# Substitutions in a minibinder against a Nostocaceae response regulator

The target was a two-component response regulator from Nostocaceae, possibly a single domain of it.

Target sequence: MNNILVSNCPKNTHFIDDIRDLNVFKELTILMVDDDENMRFLIAEIFEIYGTKVMTATNPLEAFELIRKIKLDLLISDINMPERNGYWLIQQVRTLTDSKNREIPAIAFTGDAGLNIQKKAIAAGFQTCICKTSTIEQLVTEITKLLKPSWKLRREE

Starting binder sequence: SLMKLAEYAVNKAVEAKEALEAAGGKSDTLDQVQNVYENIDPEDLKDPEKIKTIILYFLLKLIILAMKFPQVVEAFKGDIKDIKKALKAQ

Co-folded model of the target and the binder:
Amino acid sequence: MNNILVSNCPKNTHFIDDIRDLNVFKELTILMVDDDENMRFLIAEIFEIYGTKVMTATNPLEAFELIRKIKLDLLISDINMPERNGYWLIQQVRTLTDSKNREIPAIAFTGDAGLNIQKKAIAAGFQTCICKTSTIEQLVTEITKLLKPSWKLRREE
Amino acid sequence: SLMKLAEYAVNKAVEAKEALEAAGGKSDTLDQVQNVYENIDPEDLKDPEKIKTIILYFLLKLIILAMKFPQVVEAFKGDIKDIKKALKAQ
């Protein structure tokens, strides 16, 4: 490395700051629902870097069964999936009798960026809709917004 | 060997960047990989926690490239798994 003689501290400080929030989600369990194996893999890898336990489901029915059985802190779901879609999934979740599972914070994570898709996702029961081409910082920011009150309060309630 | 893992992670992110640029790809992530790679502070390489931070940074950038460019997933999925597995063993 021929350029080791002079440190450009501002650049090094900036990249450290970019990942300084790696423990933001350490005690959380997230369910990621997507029929695309690569997307499940990539999202799991990202959130495990942030210290999060990530469970995955390949389809809405599998996801719904997990949501009924397991305490989850966040649902991230694709919309376009074969047979049953993400709208079906969140609509089923919002009808559950257990309020903790019924009210699970939920993000639609879609390849389609249209405003009509965002409005449909909110109407179906998602709190927010994020495009898969968005930055990871945007995804982390939106998750932090959804979980901020719960994160500051004890979760054993 | 933490330093060898950092070299591996950096090399794979740079390799992915160069392959995408050769194919005409453009993204702020490519510029970020190049800029941070060129400006790694040698003093950070003396601190194991900062070496881990370097590994995590480049691993994250490789994953972001894989989310944006499907060919990166195909070529680098194994490397992503290996880097993360090796880092967890620390």

None of these binders was made or tested, so every structure and outcome is a computed prediction.

## The surface around target F15 and I16

Swapping in V36A gave a binder predicted to be stronger than the starting design. The valine, on the binder's second helix, had rested against target F15, and the smaller alanine kept that contact. The binder also shifted on the target, bringing its I54 against target I16. Removing two methyl groups may have given it room to settle. This variant became the parent sequence, the design on which further substitutions were made and against which they were judged.

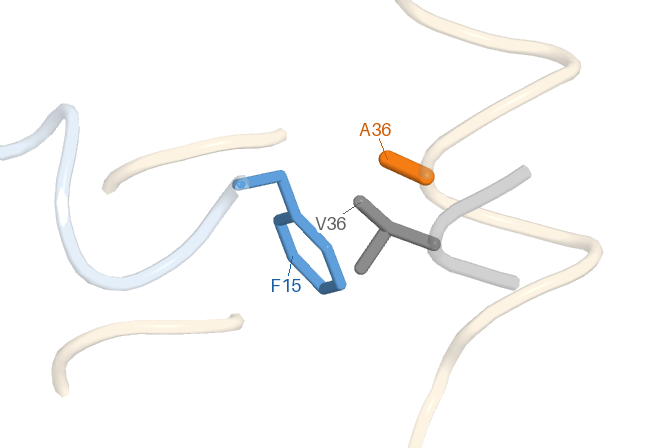
V36A beside target F15, with the old side chain in gray, the new one in orange and the target in blue. The close-ups each come from a single predicted structure, whose polar contacts are dashed; the text counts only contacts that most of the models share.

The Y57W variant was expected to come out level with the parent sequence. On the binder's fourth helix, tyrosine and tryptophan both lay against target F15 and I19. The tryptophan added a hydrogen bond to the F15 backbone, while binder I54 lost touch with target I16. Either aromatic ring seemed to suit this hydrophobic patch, and Y57 was retained.

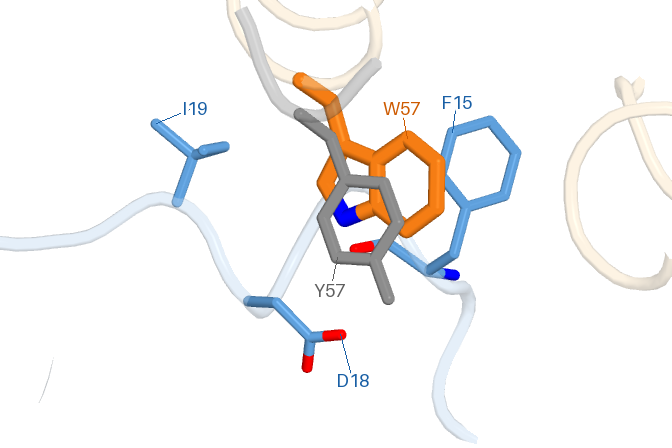
Y57W with target F15, D18 and I19.

With D44L, on the binder's third helix, the modelled hold on the target was neither tighter nor looser. The aspartate had only grazed target I16, whereas the leucine made a fuller contact. Binder I54 again parted from I16, so one hydrophobic contact may simply have replaced another. The substitution was not kept.

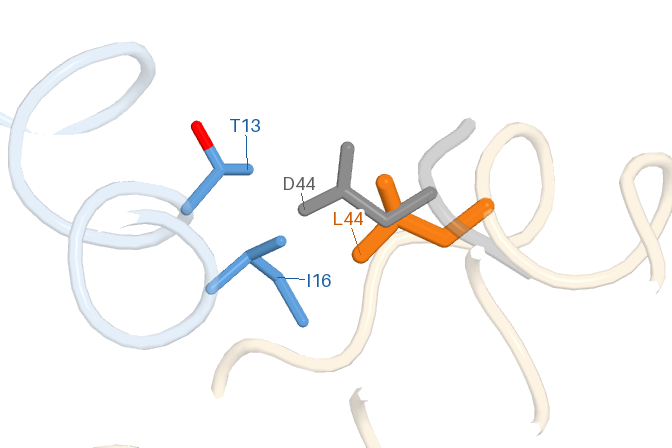
D44L near target T13 and I16.

## The target helix around L42 and the interface margins

Introducing I63H left the binder much weaker in the prediction. The isoleucine, on the fourth helix, had sat against target L42, E45 and I46, and histidine reached the same residues. Elsewhere, binder K50, I64 and K84 gained contacts with target I16, T135 and I49, respectively, while binder I54 left target I16 and binder I80 left target E45. These exchanges did not obviously account for so large a loss. A likely cost was placing a flat, polar ring against leucine and isoleucine side chains, which cannot satisfy its hydrogen-bonding groups. I63 stayed.

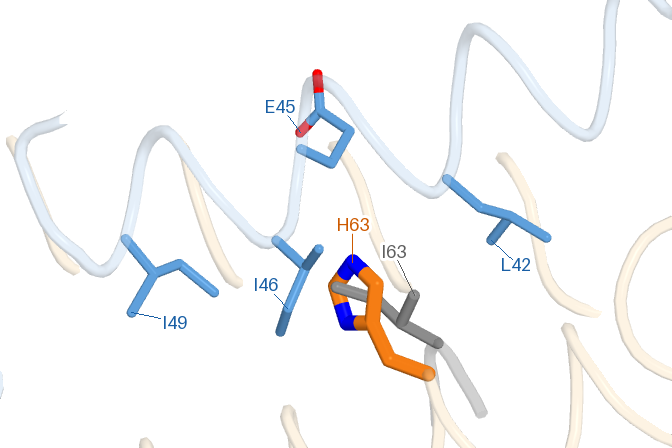
I63H among target L42, E45, I46 and I49.

A variant combining N35R and I63F was predicted to fall far behind the parent sequence. Binder N35, on the second helix, had made only glancing contact with target H14, whereas I63 lay against the target helix. The variant could not be placed reliably on the target, so its contacts were unknown. Crowding by the phenyl ring was plausible, but the arginine could also have contributed. Both substitutions were dropped.

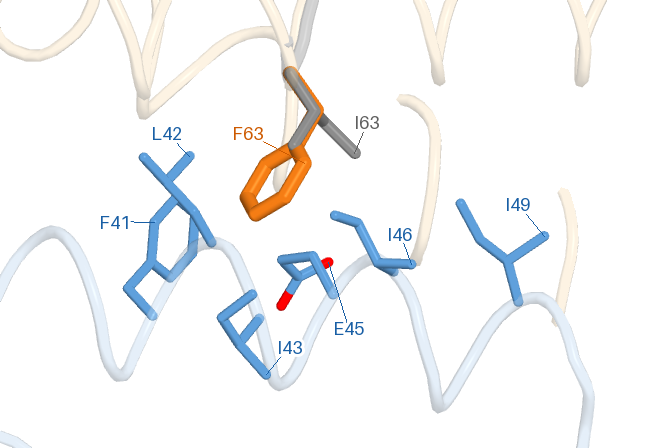
I63F, with the variant laid onto the earlier design's pose, beside target F41, L42, I43, E45, I46 and I49.

The paired substitutions N39K and I40L loosened the computed hold. Binder N39, on the second helix, had brushed target T13 and F15, and the lysine leaned more fully on F15. In the adjoining binder loop, residue 40 scarcely reached F15 as either isoleucine or leucine. The contacts did not explain the loss, and neither substitution was carried forward.

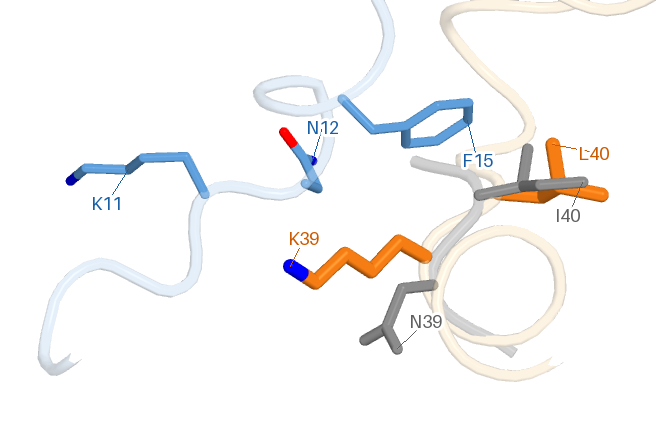
N39K and I40L near target K11, N12 and F15.

With D41N swapped in, the design was predicted to bind much like the parent sequence. This binder loop position had no lasting contact with the target as aspartate or as asparagine, which probably explained why removing its charge mattered so little. D41 remained.

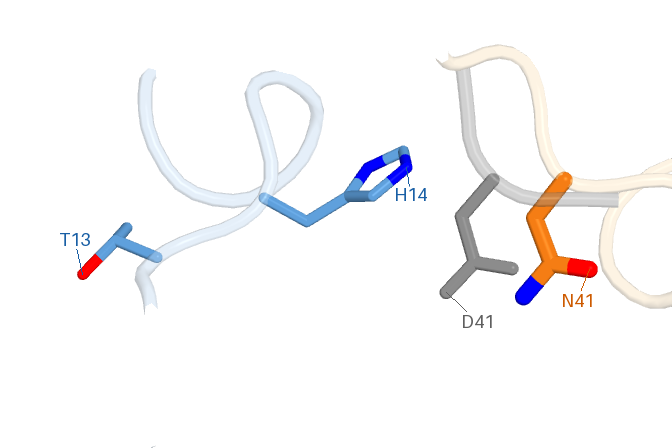
D41N with target T13 and H14.

The V73Q variant was expected to trail the parent sequence by a wide margin. The valine, on the binder's fifth helix, had rested on target N38, and with glutamine no dependable binding arrangement emerged. Glutamine can in principle hydrogen-bond to asparagine, but only with suitable spacing and direction. This site may instead have needed a compact, nonpolar side chain, and valine was kept.

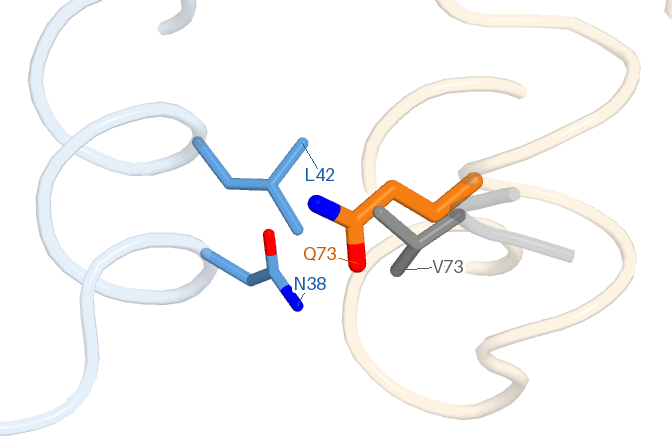
V73Q beside target N38 and L42.

Making D44V and I80K together left the predicted grip far looser. Binder D44 had only skimmed target I16, while I80, on the fifth helix, had pressed against target F41 and E45. The variant's position was too uncertain to assign new contacts. Since position 44 had tolerated leucine, suspicion fell mainly on the lysine, which might have lost packing against F41 despite the attractive charge of E45 nearby. Neither substitution was tried alone, however, and both were discarded.

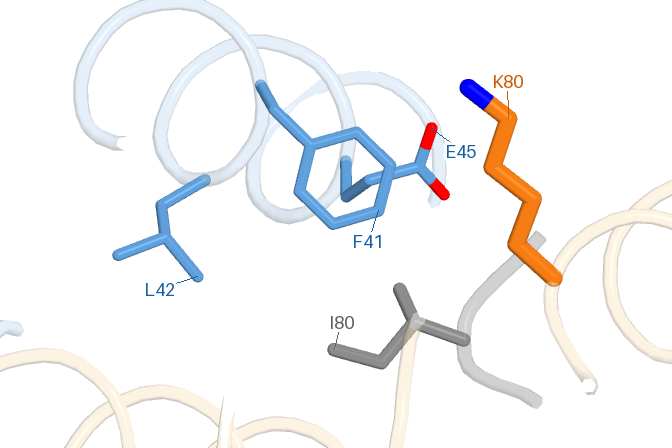
I80K with target F41, L42 and E45.

Putting in E74Q produced a binder with about the same computed strength as the parent sequence. The glutamate, on the fifth helix, had no persistent partner on the target, and glutamine only just reached target N38. Unlike its neighbor V73, this binder residue appeared to be peripheral. The parent sequence was unchanged.

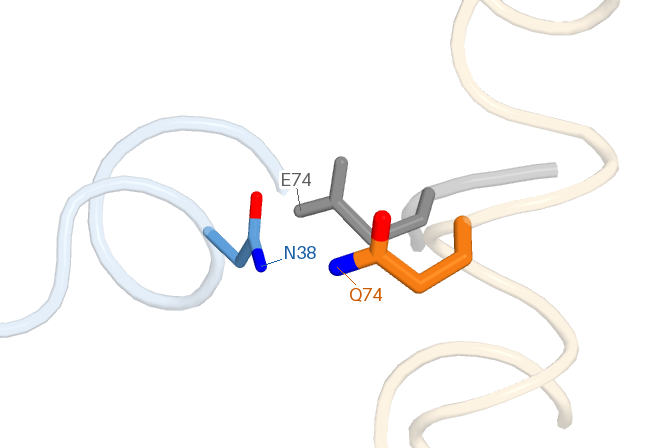
E74Q near target N38.

The variant carrying I63W and E74D came out far behind the parent sequence in the prediction. Binder residue 74 still made no regular contact, while the tryptophan kept target L42 but lost E45 and I46. The binder shifted, drawing its T53 and Y57 away from target I19 and bringing its K84 onto target I49. The large indole probably could not fit where isoleucine had, although aspartate, a poor helix former, may have added to the cost. Neither substitution was retained.

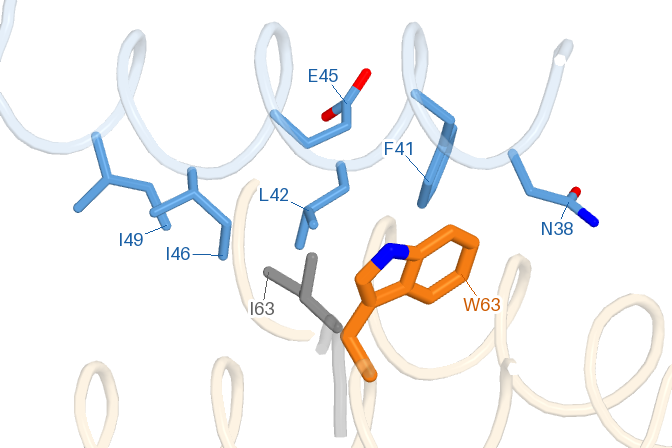
I63W among target N38, F41, L42, E45, I46 and I49.

## The hydrophobic patches at target F109, F15 and L42

The combination of A36Y and M67W neither tightened nor loosened the modelled hold. Binder M67, on the fourth helix, had touched target L42 and F109. Tryptophan kept both, extended to target I43, I136 and L139, and hydrogen-bonded to the backbone of target S134. The binder moved, and its E74 formed a hydrogen bond with target N38. On the other side of the interface, binder residues 36 and 57 lost target F15, and binder T53 and I54 lost target I16. Gains on one patch seemed to be offset by losses on the other, and the pair was set aside.

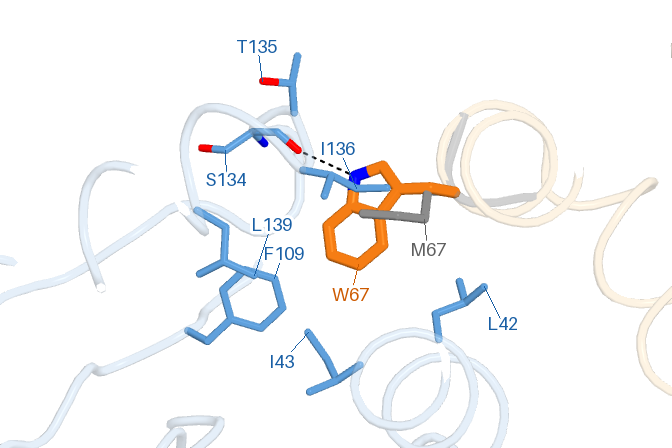
M67W, with the old binder laid onto the new pose, among target L42, I43, F109, S134, T135, I136 and L139.

Swapping in M67F alone left predicted binding about where it was. Phenylalanine preserved the methionine's contacts with target L42 and F109 and added target M39 and I136, but binder I63 lost its contact with L42. The patch appeared to accept an aromatic ring without any net benefit from the extra packing. M67 stayed in the parent sequence.

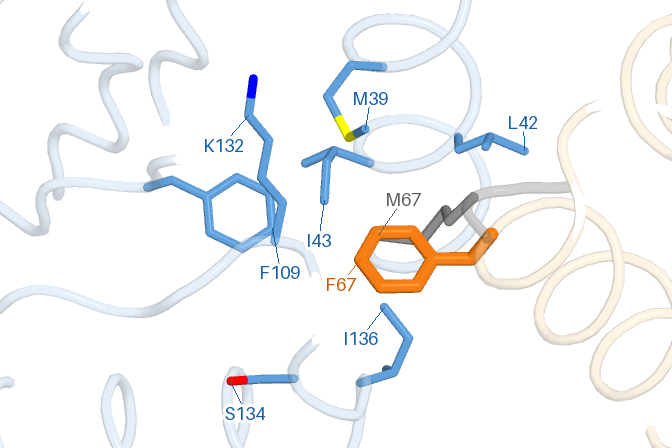
M67F with target M39, L42, I43, F109, K132, S134 and I136.

A variant with F58I and I63F was predicted to finish far behind the parent sequence. On the binder's fourth helix, F58 had lain against target F15, and I63 against target L42, E45 and I46. No trustworthy complex emerged for the variant. Both variants containing I63F behaved this way, which suggested a poor fit for the ring, although losing the aromatic side chain at position 58 could also have mattered. Neither substitution was kept.

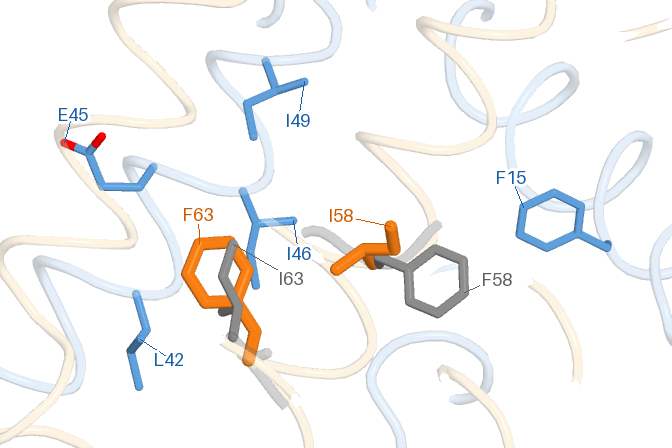
I63F and F58I with target F15, L42, E45, I46 and I49.

## The acidic edge at target E45 and E48

Together, K84R and K88N, both on the binder's fifth helix, tightened the predicted hold. K84 had formed salt bridges with target E45 and E48. Arginine kept the bridge to E45 and lay along target E48 and I49. Binder K88 had lacked a stable contact, whereas asparagine hydrogen-bonded to the backbone of E48. Arginine's broad, flat end can combine charge pairing with packing, and asparagine's short amide suits a nearby backbone group, so either or both could have helped. The two were carried forward, alongside V36A, in the new parent sequence.

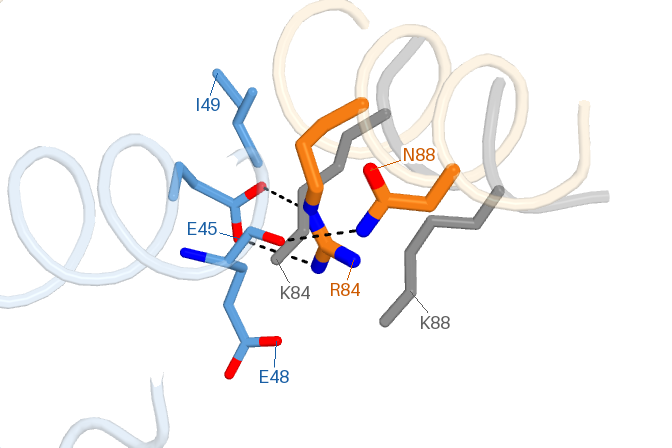
K84R and K88N beside target E45, E48 and I49.

## Between target L42 and I136

Introducing I63N gave a binder predicted to be weaker than this parent sequence. The isoleucine had been in contact with target L42 and I46. Asparagine touched both and added a hydrogen bond to the L42 backbone. That bond probably did not repay the cost of stripping water from an amide and giving up hydrophobic surface. I63 was again retained.

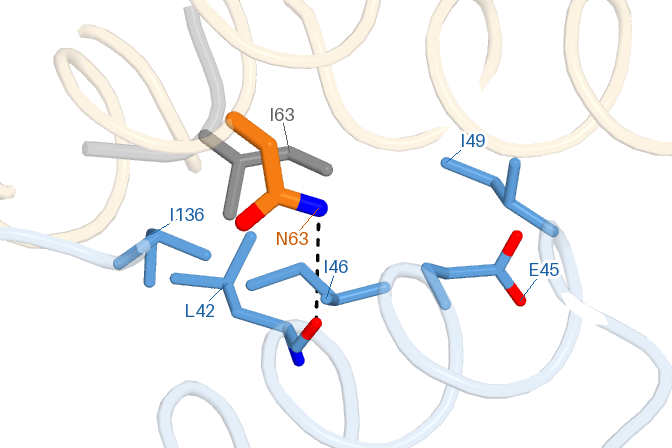
I63N among target L42, E45, I46, I49 and I136.

The I64E variant was expected to come out ahead of the parent sequence. On the binder's fourth helix, I64 had rested against target I136. Glutamate preserved that contact, reached target T135 and hydrogen-bonded to the I136 backbone. Target I136 lay where a loop entered a helix, a setting in which backbone NH groups are often free and a negative charge is welcome. That may explain why a polar side chain suited this position when it had not suited position 63. The substitution was kept.

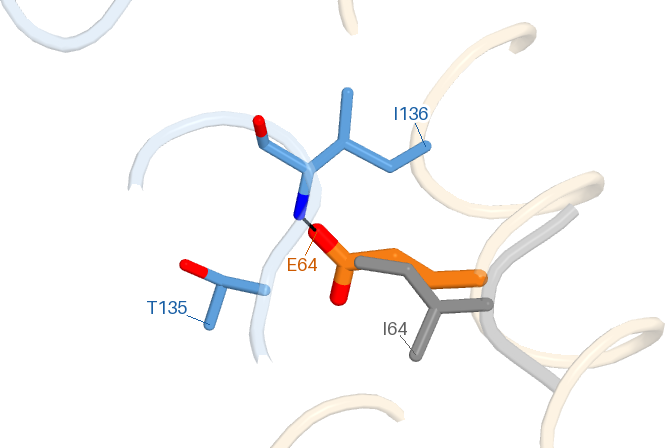
I64E beside target T135 and I136.

## The interface as a whole

The best design carried V36A, I64E, K84R and K88N. It had a confidently modelled interface and was predicted to bind far better than the starting design.

Final binder sequence: SLMKLAEYAVNKAVEAKEALEAAGGKSDTLDQVQNAYENIDPEDLKDPEKIKTIILYFLLKLIELAMKFPQVVEAFKGDIKDIRKALNAQ

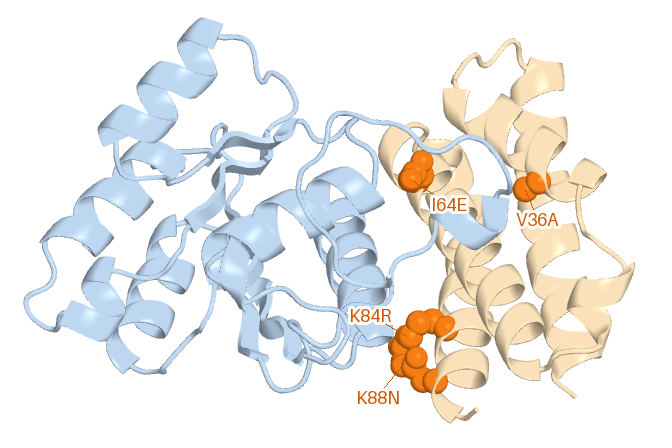
The final complex, with the target in pale blue, the binder in pale orange and the side chains that differ from the start as orange spheres.

The predictions favored a largely hydrophobic interface carried by the binder's fourth and fifth helices. At its center, binder I63 met target L42, I46 and I136, and every variant with a polar or aromatic residue there fared worse. Binder M67 covered the patch at target F109, where phenylalanine served about as well, and binder position 57 accepted tyrosine or tryptophan against target F15. Nearby, alanine was preferred to valine at binder position 36. Binder L56, L59, L60 and A66 added nonpolar packing but were never varied.

Around this core, the predictions favored polar side chains with specific partners: glutamate at binder position 64 for the backbone of target I136, and arginine at 84 together with asparagine at 88 for target E45 and the backbone of E48. They argued against glutamine in place of binder V73 and, less certainly because the substitutions came in pairs, against lysine at binder position 80, isoleucine at 58, or either of N39K and I40L. An added contact was not enough on its own, particularly when it put a polar group into the hydrophobic center or came with lost packing elsewhere.